# Substitutions in a minibinder against a Bacillota DNA-packaging protein

The target is a DNA-packaging protein from Bacillota.

Target sequence: MTEVKDIKNSLRIDHSIDDDMLQSLIETASNYIIQAIDSNAKEGIIEDYKQFDWAVSLLTQHWYLNRQEASSERIPVTVQSMIQQMRGKYYANH

Starting binder sequence: MTEFEMANIIVDLLQILNEKAEGREYGSDDEWYALIDEGIEELADQMDEDTAEKIKEELMELFFLN

Folding the sequences together gives this model.
């Protein structure tokens, strides 16, 4: 499970000023990915895929780093690819 | 190498892949293989050959596992 400390380690943040924002972004990224696959998915199914925590972390970092720019940028390519892999696995088994 | 050290390298590599893919259209497996190789080369001084191979296998599972 991706936590604020994991994001701060990845971005090498050594303060706590943005901890609440990072927590909100993690929750938003988690919901975004689940909804992109199946908003009706049983809790724990999508979250257990290998790609899930990597995608949450990268998407959170992306939004955090770009939060002050007027950007319409798509989500990162690695995140898009991992969502597609999870979607393929999900619908193959459900 | 520890699991924490490997995980940090993987995150850095994924960010490098995002930077290399920015503004490009990637639709083929060969293009993804090339990006992964380029990213591993950029981080080559942080890992030995065995670690680099393990990390490459991990990335393949993230992007190509069927």
């Amino acid at each position: 499970m991706t936590e604020v400390k994991d994001i701060k380690n990845s971005l090498r943040i050594d303060h706590s000023i943005d901890d609440d924002m990072l927590q909100s972004l993690i929750e938003t990224a988690s919901n975004y990915i689940i909804q992109a696959i199946d908003s009706n998915a049983k809790e724990g199914i999508i979250e257990d895929y290998k790609q899930f925590d990597w995608a949450v972390s990268l998407l959170t970092q992306h939004w955090y780093l770009n939060r002050q720019e007027a950007s319409s940028e798509r989500i990162p390519v690695t995140v898009q690819s991992m969502i597609q892999q999870m979607r393929g696995k999900y619908y193959a088994n459900h | 190498m520890t699991e924490f050290e490997m995980a940090n390298i993987i995150v850095d590599l994924l960010q490098i892949l995002n930077e290399k893919a920015e503004g490009r259209e990637y639709g083929s497996d060969d293009e993804w293989y090339a990006l992964i190789d380029e990213g591993i080369e950029e981080l080559a001084d942080q890992m030995d050959e065995d670690t680099a191979e393990k990390i490459k296998e991990e990335l393949m599972e993230l992007f190509f596992l069927n």

All structures and binding outcomes here are computed predictions, not laboratory measurements.

## Design 1: E61D

The likely effect of E61D is that binding gets neither stronger nor weaker. In the binder's third helix, Glu61 forms a salt bridge with target Lys50 and a backbone hydrogen bond to target Gln51. Asp61 keeps both, so a shorter acid seems to suffice. The parent, meaning the best design so far, remains the starting sequence.

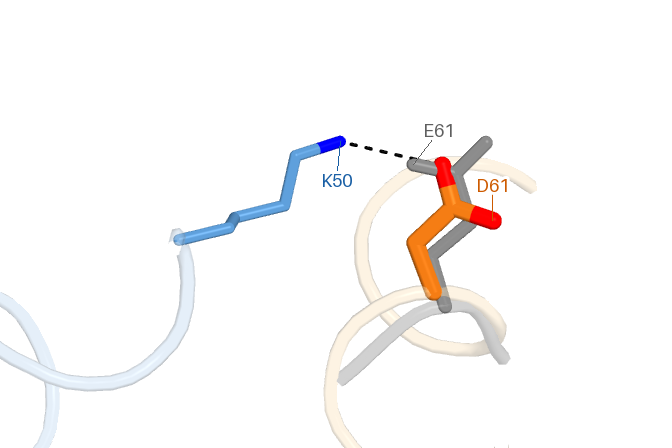
E61D beside target Lys50, with the old side chain in gray, the new one in orange and the target's residues in blue. Each close-up shows one of several predicted models, with close polar atoms joined by dashes; some don't hold up in repeat predictions, and the text doesn't count them.

## Design 2: N18Y

The binder is modified through N18Y, and its predicted affinity falls sharply. Asn18, in the first helix, rests against target Pro76 and Thr78, hydrogen bonding to the Thr78 side chain and the backbone of Val77 and Thr78. The variant cannot be placed reliably, but tyrosine is probably too bulky for this close polar fit. Asn18 stays.

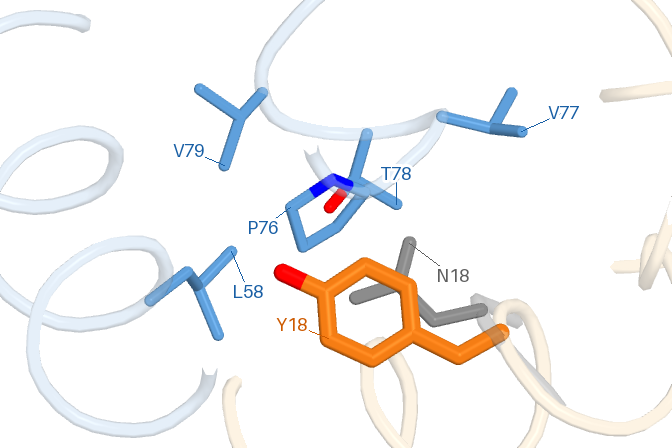
N18Y laid onto the parent's pose, near target Pro76, Val77 and Thr78.

## Design 3: F63W

It seems from the prediction that the F63W variant binds less strongly than the parent. Phe63, in the third helix, lies against target Thr78, Ser81 and Met82, with a backbone hydrogen bond to Gln85. Trp63 gains a hydrogen bond to Ser81 but loses Met82 and Gln85, and the binder's Asp12 and Glu61 lose their salt bridges. The larger ring may disturb how the binder sits, and it is not kept.

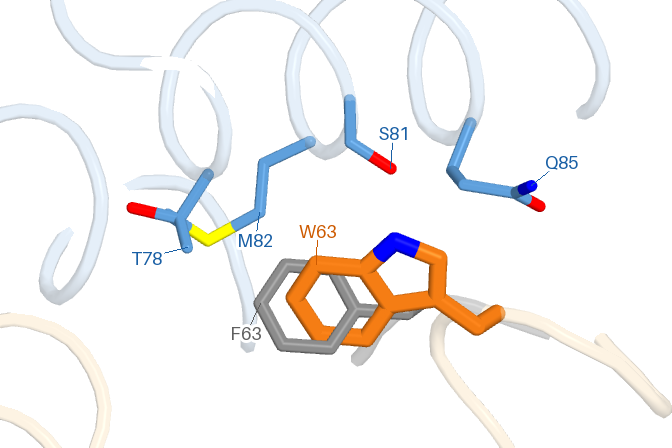
F63W with target Thr78, Ser81, Met82 and Gln85.

## Design 4: I10K

If I had to sum up the prediction for I10K in a word, it'd be worse. Ile10, in the first helix, packs against target Trp54. No dependable pose emerges with lysine, so I can only infer that a charged side chain covers that aromatic ring poorly. The parent keeps Ile10.

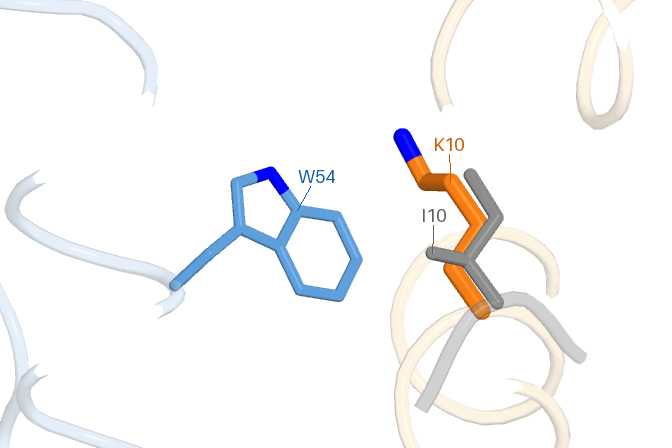
I10K beside target Trp54.

## Design 5: L14Q

The expected effect of L14Q is that binding gets much weaker. From the first helix, Leu14 reaches target Trp54, Leu58 and Thr78, a largely nonpolar patch. The variant's placement is uncertain, but burying an amide there would plausibly cost hydrogen bonds to water without replacing them. Leu14 is retained.

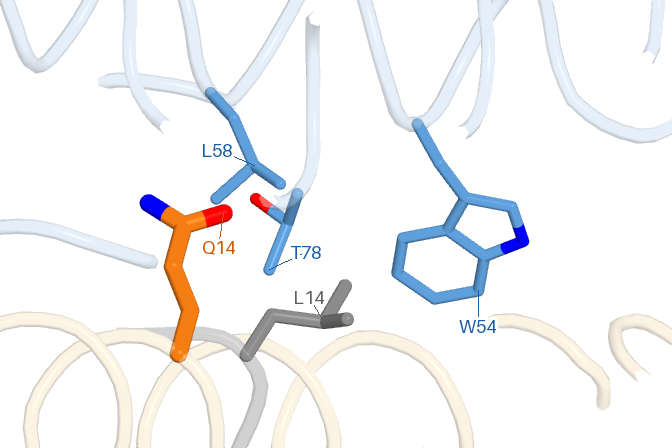
L14Q superimposed on the parent's pose, with target Trp54, Leu58 and Thr78.

## Design 6: V11N

With V11N, the binder's predicted affinity rises substantially. Val11, in the first helix, touches target Ser10 and Trp54. Asn11 still packs against Trp54 and adds a hydrogen bond to target Gln61, which a valine side chain cannot make. That polar pairing probably explains the gain, and this design becomes the parent.

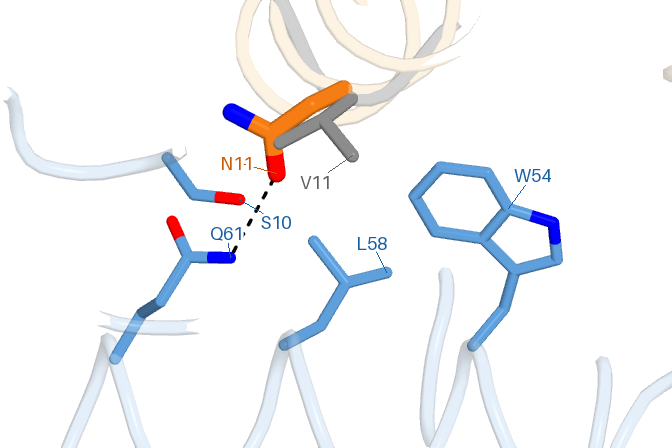
V11N among target Ser10, Trp54, Leu58 and Gln61.

## Design 7: N11E, L14E and W32F

The variant with N11E, L14E and W32F seems, as modelled, to bind far less strongly than the parent. The binder shifts on the target. Glu11 only grazes target Gln61, while Glu14 leaves target Trp54 and Leu58 for the site around Pro76 and Thr78 that binder Asn18 normally uses. In the second helix, Phe32 loses tryptophan's contact with target Thr78 and picks up Gln80 and Gln84.

A charge at position 14 is a reasonable suspect given L14Q, but the substitutions are not separated here. None is carried forward.

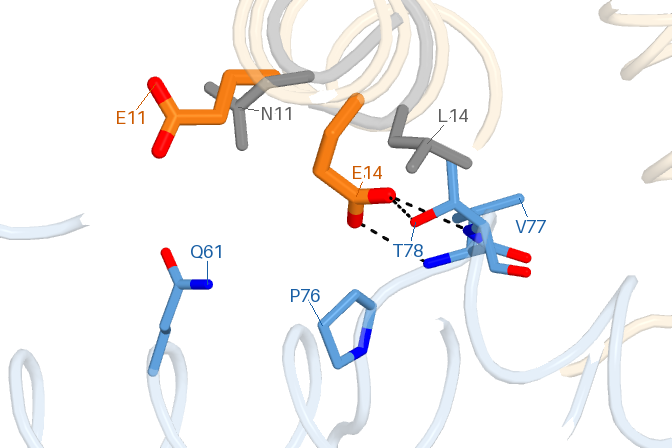
L14E and N11E with target Gln61, Pro76, Val77 and Thr78, the old binder laid onto the new pose.

## Design 8: L62N

My word for the predicted effect of L62N is worse, and by a wide margin. Leu62, in the third helix, nestles among target Lys50, Gln51, Trp54 and Met82. Asn62 retains only Trp54 and loses the backbone hydrogen bond to Gln51. A smaller, polar side chain apparently cannot fill this site, so Leu62 stays.

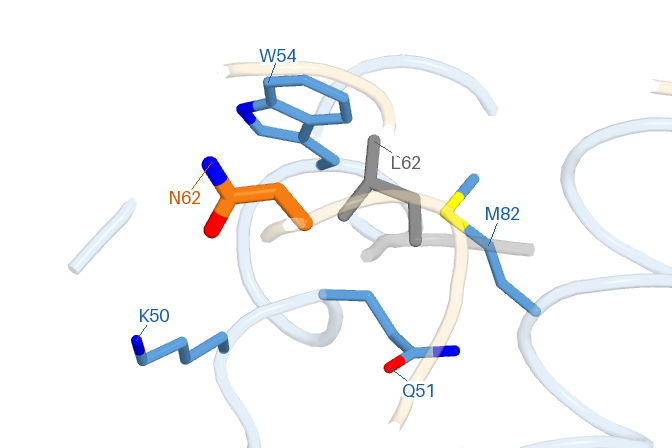
L62N with target Lys50, Gln51, Trp54 and Met82.

## Design 9: N18D

The predicted effect of N18D is that binding gets weaker. Asp18 reproduces asparagine's packing and hydrogen bonds at target Pro76, Val77 and Thr78, so the contacts do not explain the drop. One possibility is the cost of partly burying a charge in place of a neutral amide. The parent is unchanged.

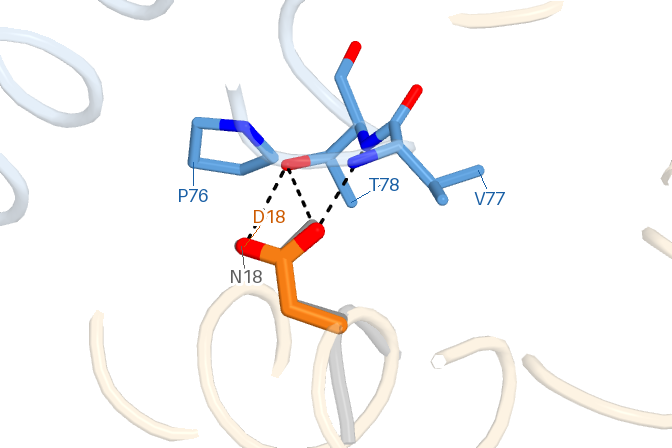
N18D beside target Pro76, Val77 and Thr78.

## Design 10: L17F, N18E and R24V

The binder is modified through L17F, N18E and R24V, and its computed affinity falls. In the first helix, Leu17 packs against target Thr78, which Phe17 hardly reaches. Glu18 keeps asparagine's hydrogen bonds but moves its packing from target Thr78 to Val77. In the following loop, Val24 loses arginine's faint contact with Val77.

Binder Gln15 also loses its hydrogen bond to target Gln61. Any of the substitutions could contribute, and all are dropped.

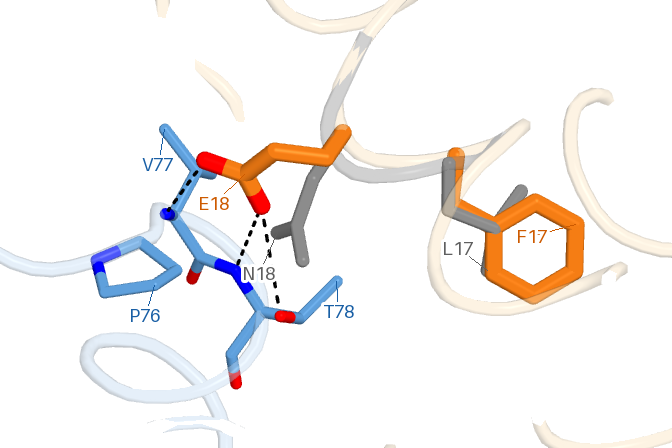
N18E and L17F near target Pro76, Val77 and Thr78.

## Design 11: N18H

It seems from the modelling that the N18H variant binds much less strongly than the parent. There is no trustworthy pose to inspect. Histidine can form hydrogen bonds, but its ring, like tyrosine's, probably cannot match the compact amide's fit against target Val77 and Thr78. Asn18 stays again.

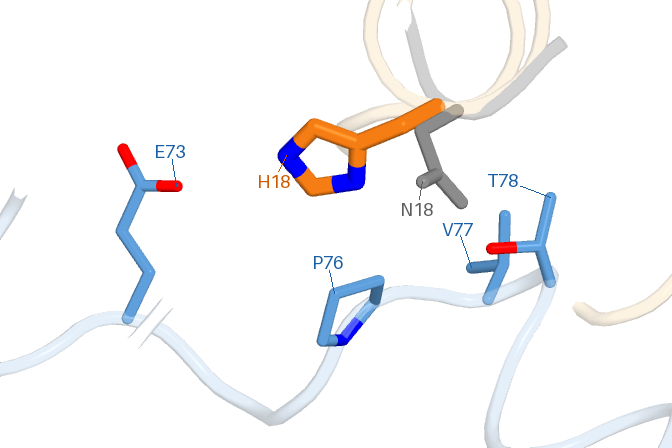
N18H with target Glu73, Pro76, Val77 and Thr78.

## Design 12: F64G

In a word, the prediction for F64G is better. Position 64 lies in the loop after the binder's third helix, and either residue merely brushes target Gln85, so the contacts offer no explanation. Glycine might let the end of the helix settle more comfortably. The new parent carries V11N and F64G.

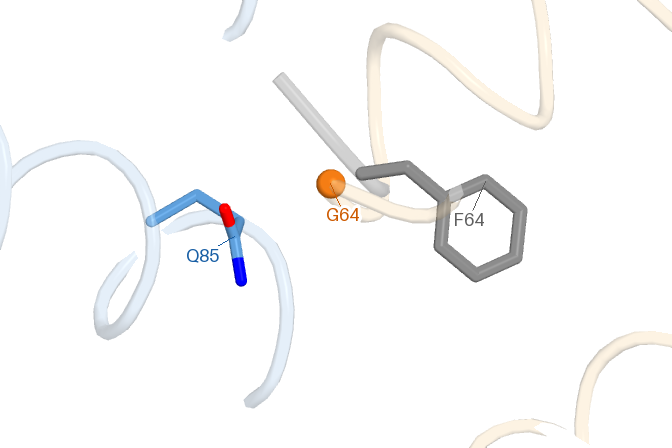
F64G beside target Gln85.

## Design 13: E58Q

The likely effect of E58Q is that binding stays about as strong as before. Glu58, in the third helix, forms a salt bridge with target Lys50, whereas Gln58 has no lasting target contact. That bridge looks dispensable, perhaps because binder Glu61 pairs with the same lysine. The parent keeps Glu58.

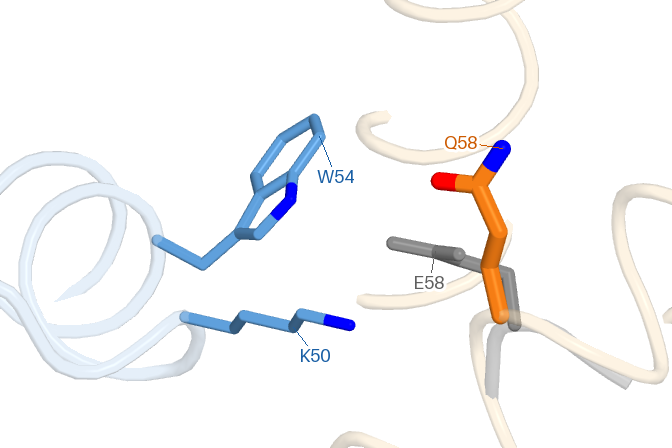
E58Q with target Lys50 and Trp54.

## Design 14: G27L

The change comes through G27L, and the binder's predicted affinity rises. Gly27, in the loop between the first and second helices, makes no consistent contact, while Leu27 reaches target Val77. Nearby, binder Glu25 gains packing and a salt bridge with target Arg74.

Some contacts go, including binder Leu14 with target Thr78 and the hydrogen bond from binder Asn18 to the Val77 backbone. The new loop contacts appear to outweigh those losses, and G27L joins the parent.

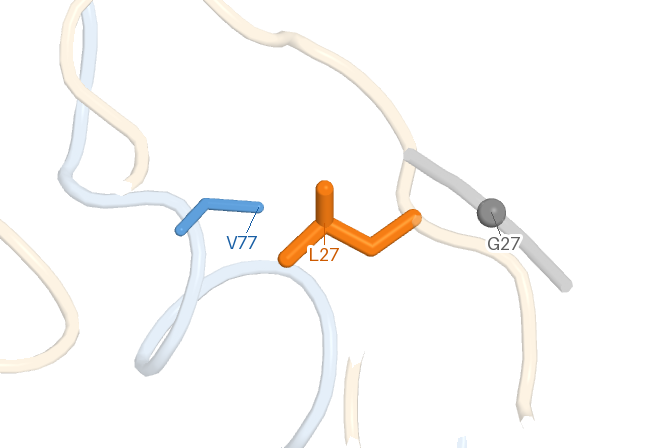
G27L beside target Val77.

## Design 15: N11L

The N11L variant appears, by prediction, to bind less strongly than the parent. In this parent, Asn11 hydrogen bonds to target Ser10 and Gln61, and Leu11 trades that for packing against target Trp54. With both valine and leucine trailing asparagine, the site seems to reward hydrogen bonding over nonpolar bulk. Asn11 is retained.

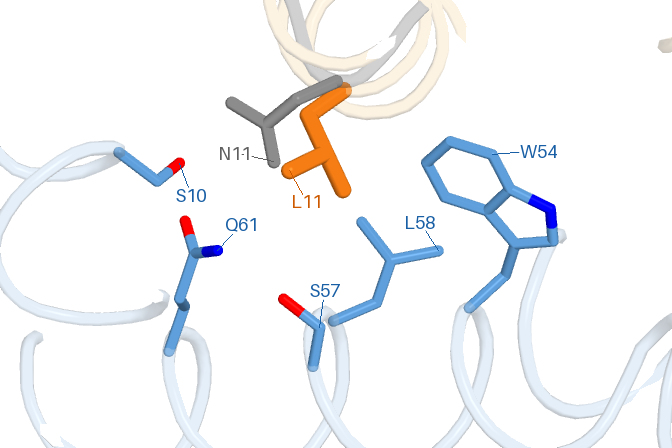
N11L among target Ser10, Trp54, Ser57, Leu58 and Gln61.

## Design 16: E25D

If I had to sum up the computed effect of E25D in a word, it'd be neutral. In the binder's loop, Asp25 loses glutamate's packing against target Arg74 but preserves the salt bridge. Side-chain length seems to matter little between these acids, and the parent keeps Glu25.

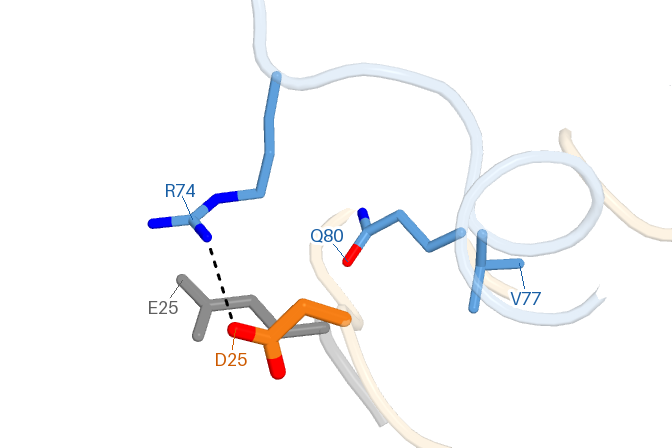
E25D with target Arg74, Val77 and Gln80.

## Design 17: N18D, W32K and F63L

The expected effect of N18D, W32K and F63L together is that binding gets weaker. Asp18 keeps asparagine's contacts and regains the bond to the target's Val77 backbone. Trp32 covers target Val77, Thr78 and Ser81, whereas Lys32 only skims Ser81 and Gln85. Leu63 holds target Thr78 and Met82 but loses Ser81 and Gln85.

Lost aromatic packing may hurt, though N18D alone is already unfavorable in an earlier parent. None of these is kept.

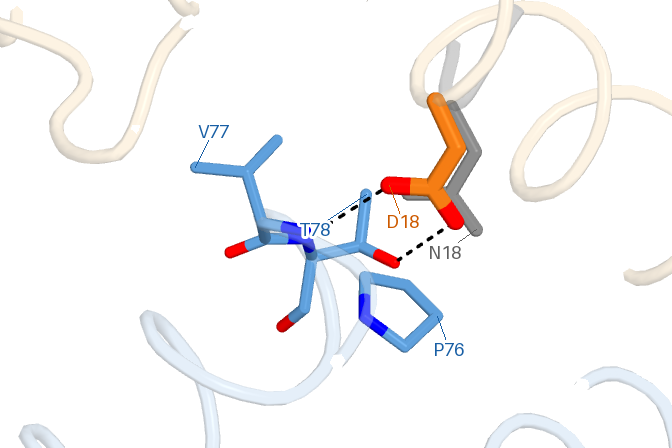
N18D with target Pro76, Val77 and Thr78.

## Design 18: F4E, N8L and L13I

The binder is modified through F4E, N8L and L13I, and its predicted affinity rises. All three lie in the first helix. Positions 4 and 8 swap roles at target Asn9: Glu4 hydrogen bonds where phenylalanine packs, and Leu8 packs where asparagine hydrogen bonds. Neither residue at position 13 engages the target steadily, while binder Leu14 gains contact with target Met82. The credit cannot be divided, and all three are carried forward.

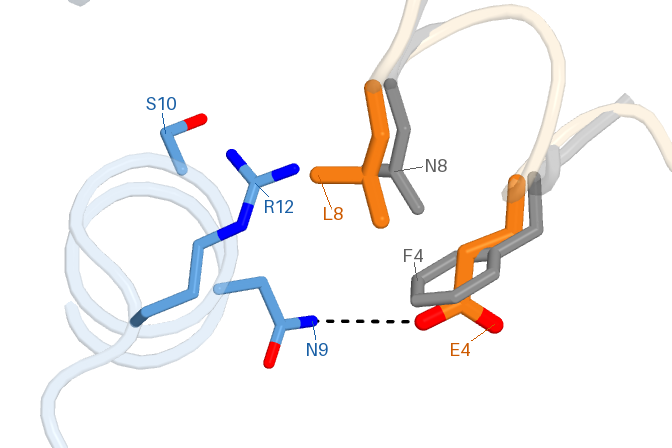
N8L and F4E near target Asn9, Ser10 and Arg12.

## The resulting binder

Design 18 is the best overall, combining F4E, N8L, V11N, L13I, G27L and F64G. It is predicted to bind far better than the start, and its interface is modelled with confidence.

Final binder sequence: MTEEEMALIINDILQILNEKAEGREYLSDDEWYALIDEGIEELADQMDEDTAEKIKEELMELFGLN

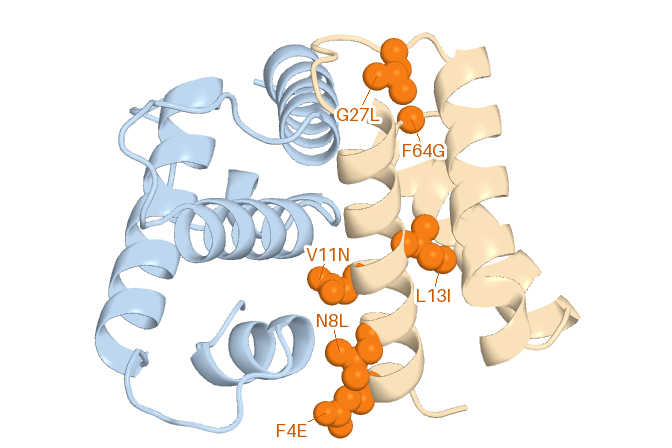
The whole final complex, with the target in pale blue, the binder in pale orange and side chains that differ from the start as orange spheres.

## What this target wants from a binder

The predictions favor a nonpolar center, with binder Ile10, Leu14, Leu62 and Phe63 covering the target surface around Trp54, Leu58 and Met82. Beside it, they favor a leucine at binder position 27 against target Val77. Binder Trp32 packs there too, although its contribution is never isolated.

They also favor small, neutral amides at specific polar sites: binder Asn11 facing target Gln61, and binder Asn18 facing target Thr78. The edges look more forgiving, since either acid serves at binder positions 25 and 61, opposite target Arg74 and Lys50, and position 58 can lose its charge. Glycine is preferred to phenylalanine at 64, while Glu4, Leu8 and Ile13 are supported only as a set.

On these predictions, avoid polar or charged replacements at binder positions 10, 14 and 62, tryptophan at 63, aliphatic side chains at 11, and acids or especially rings at 18.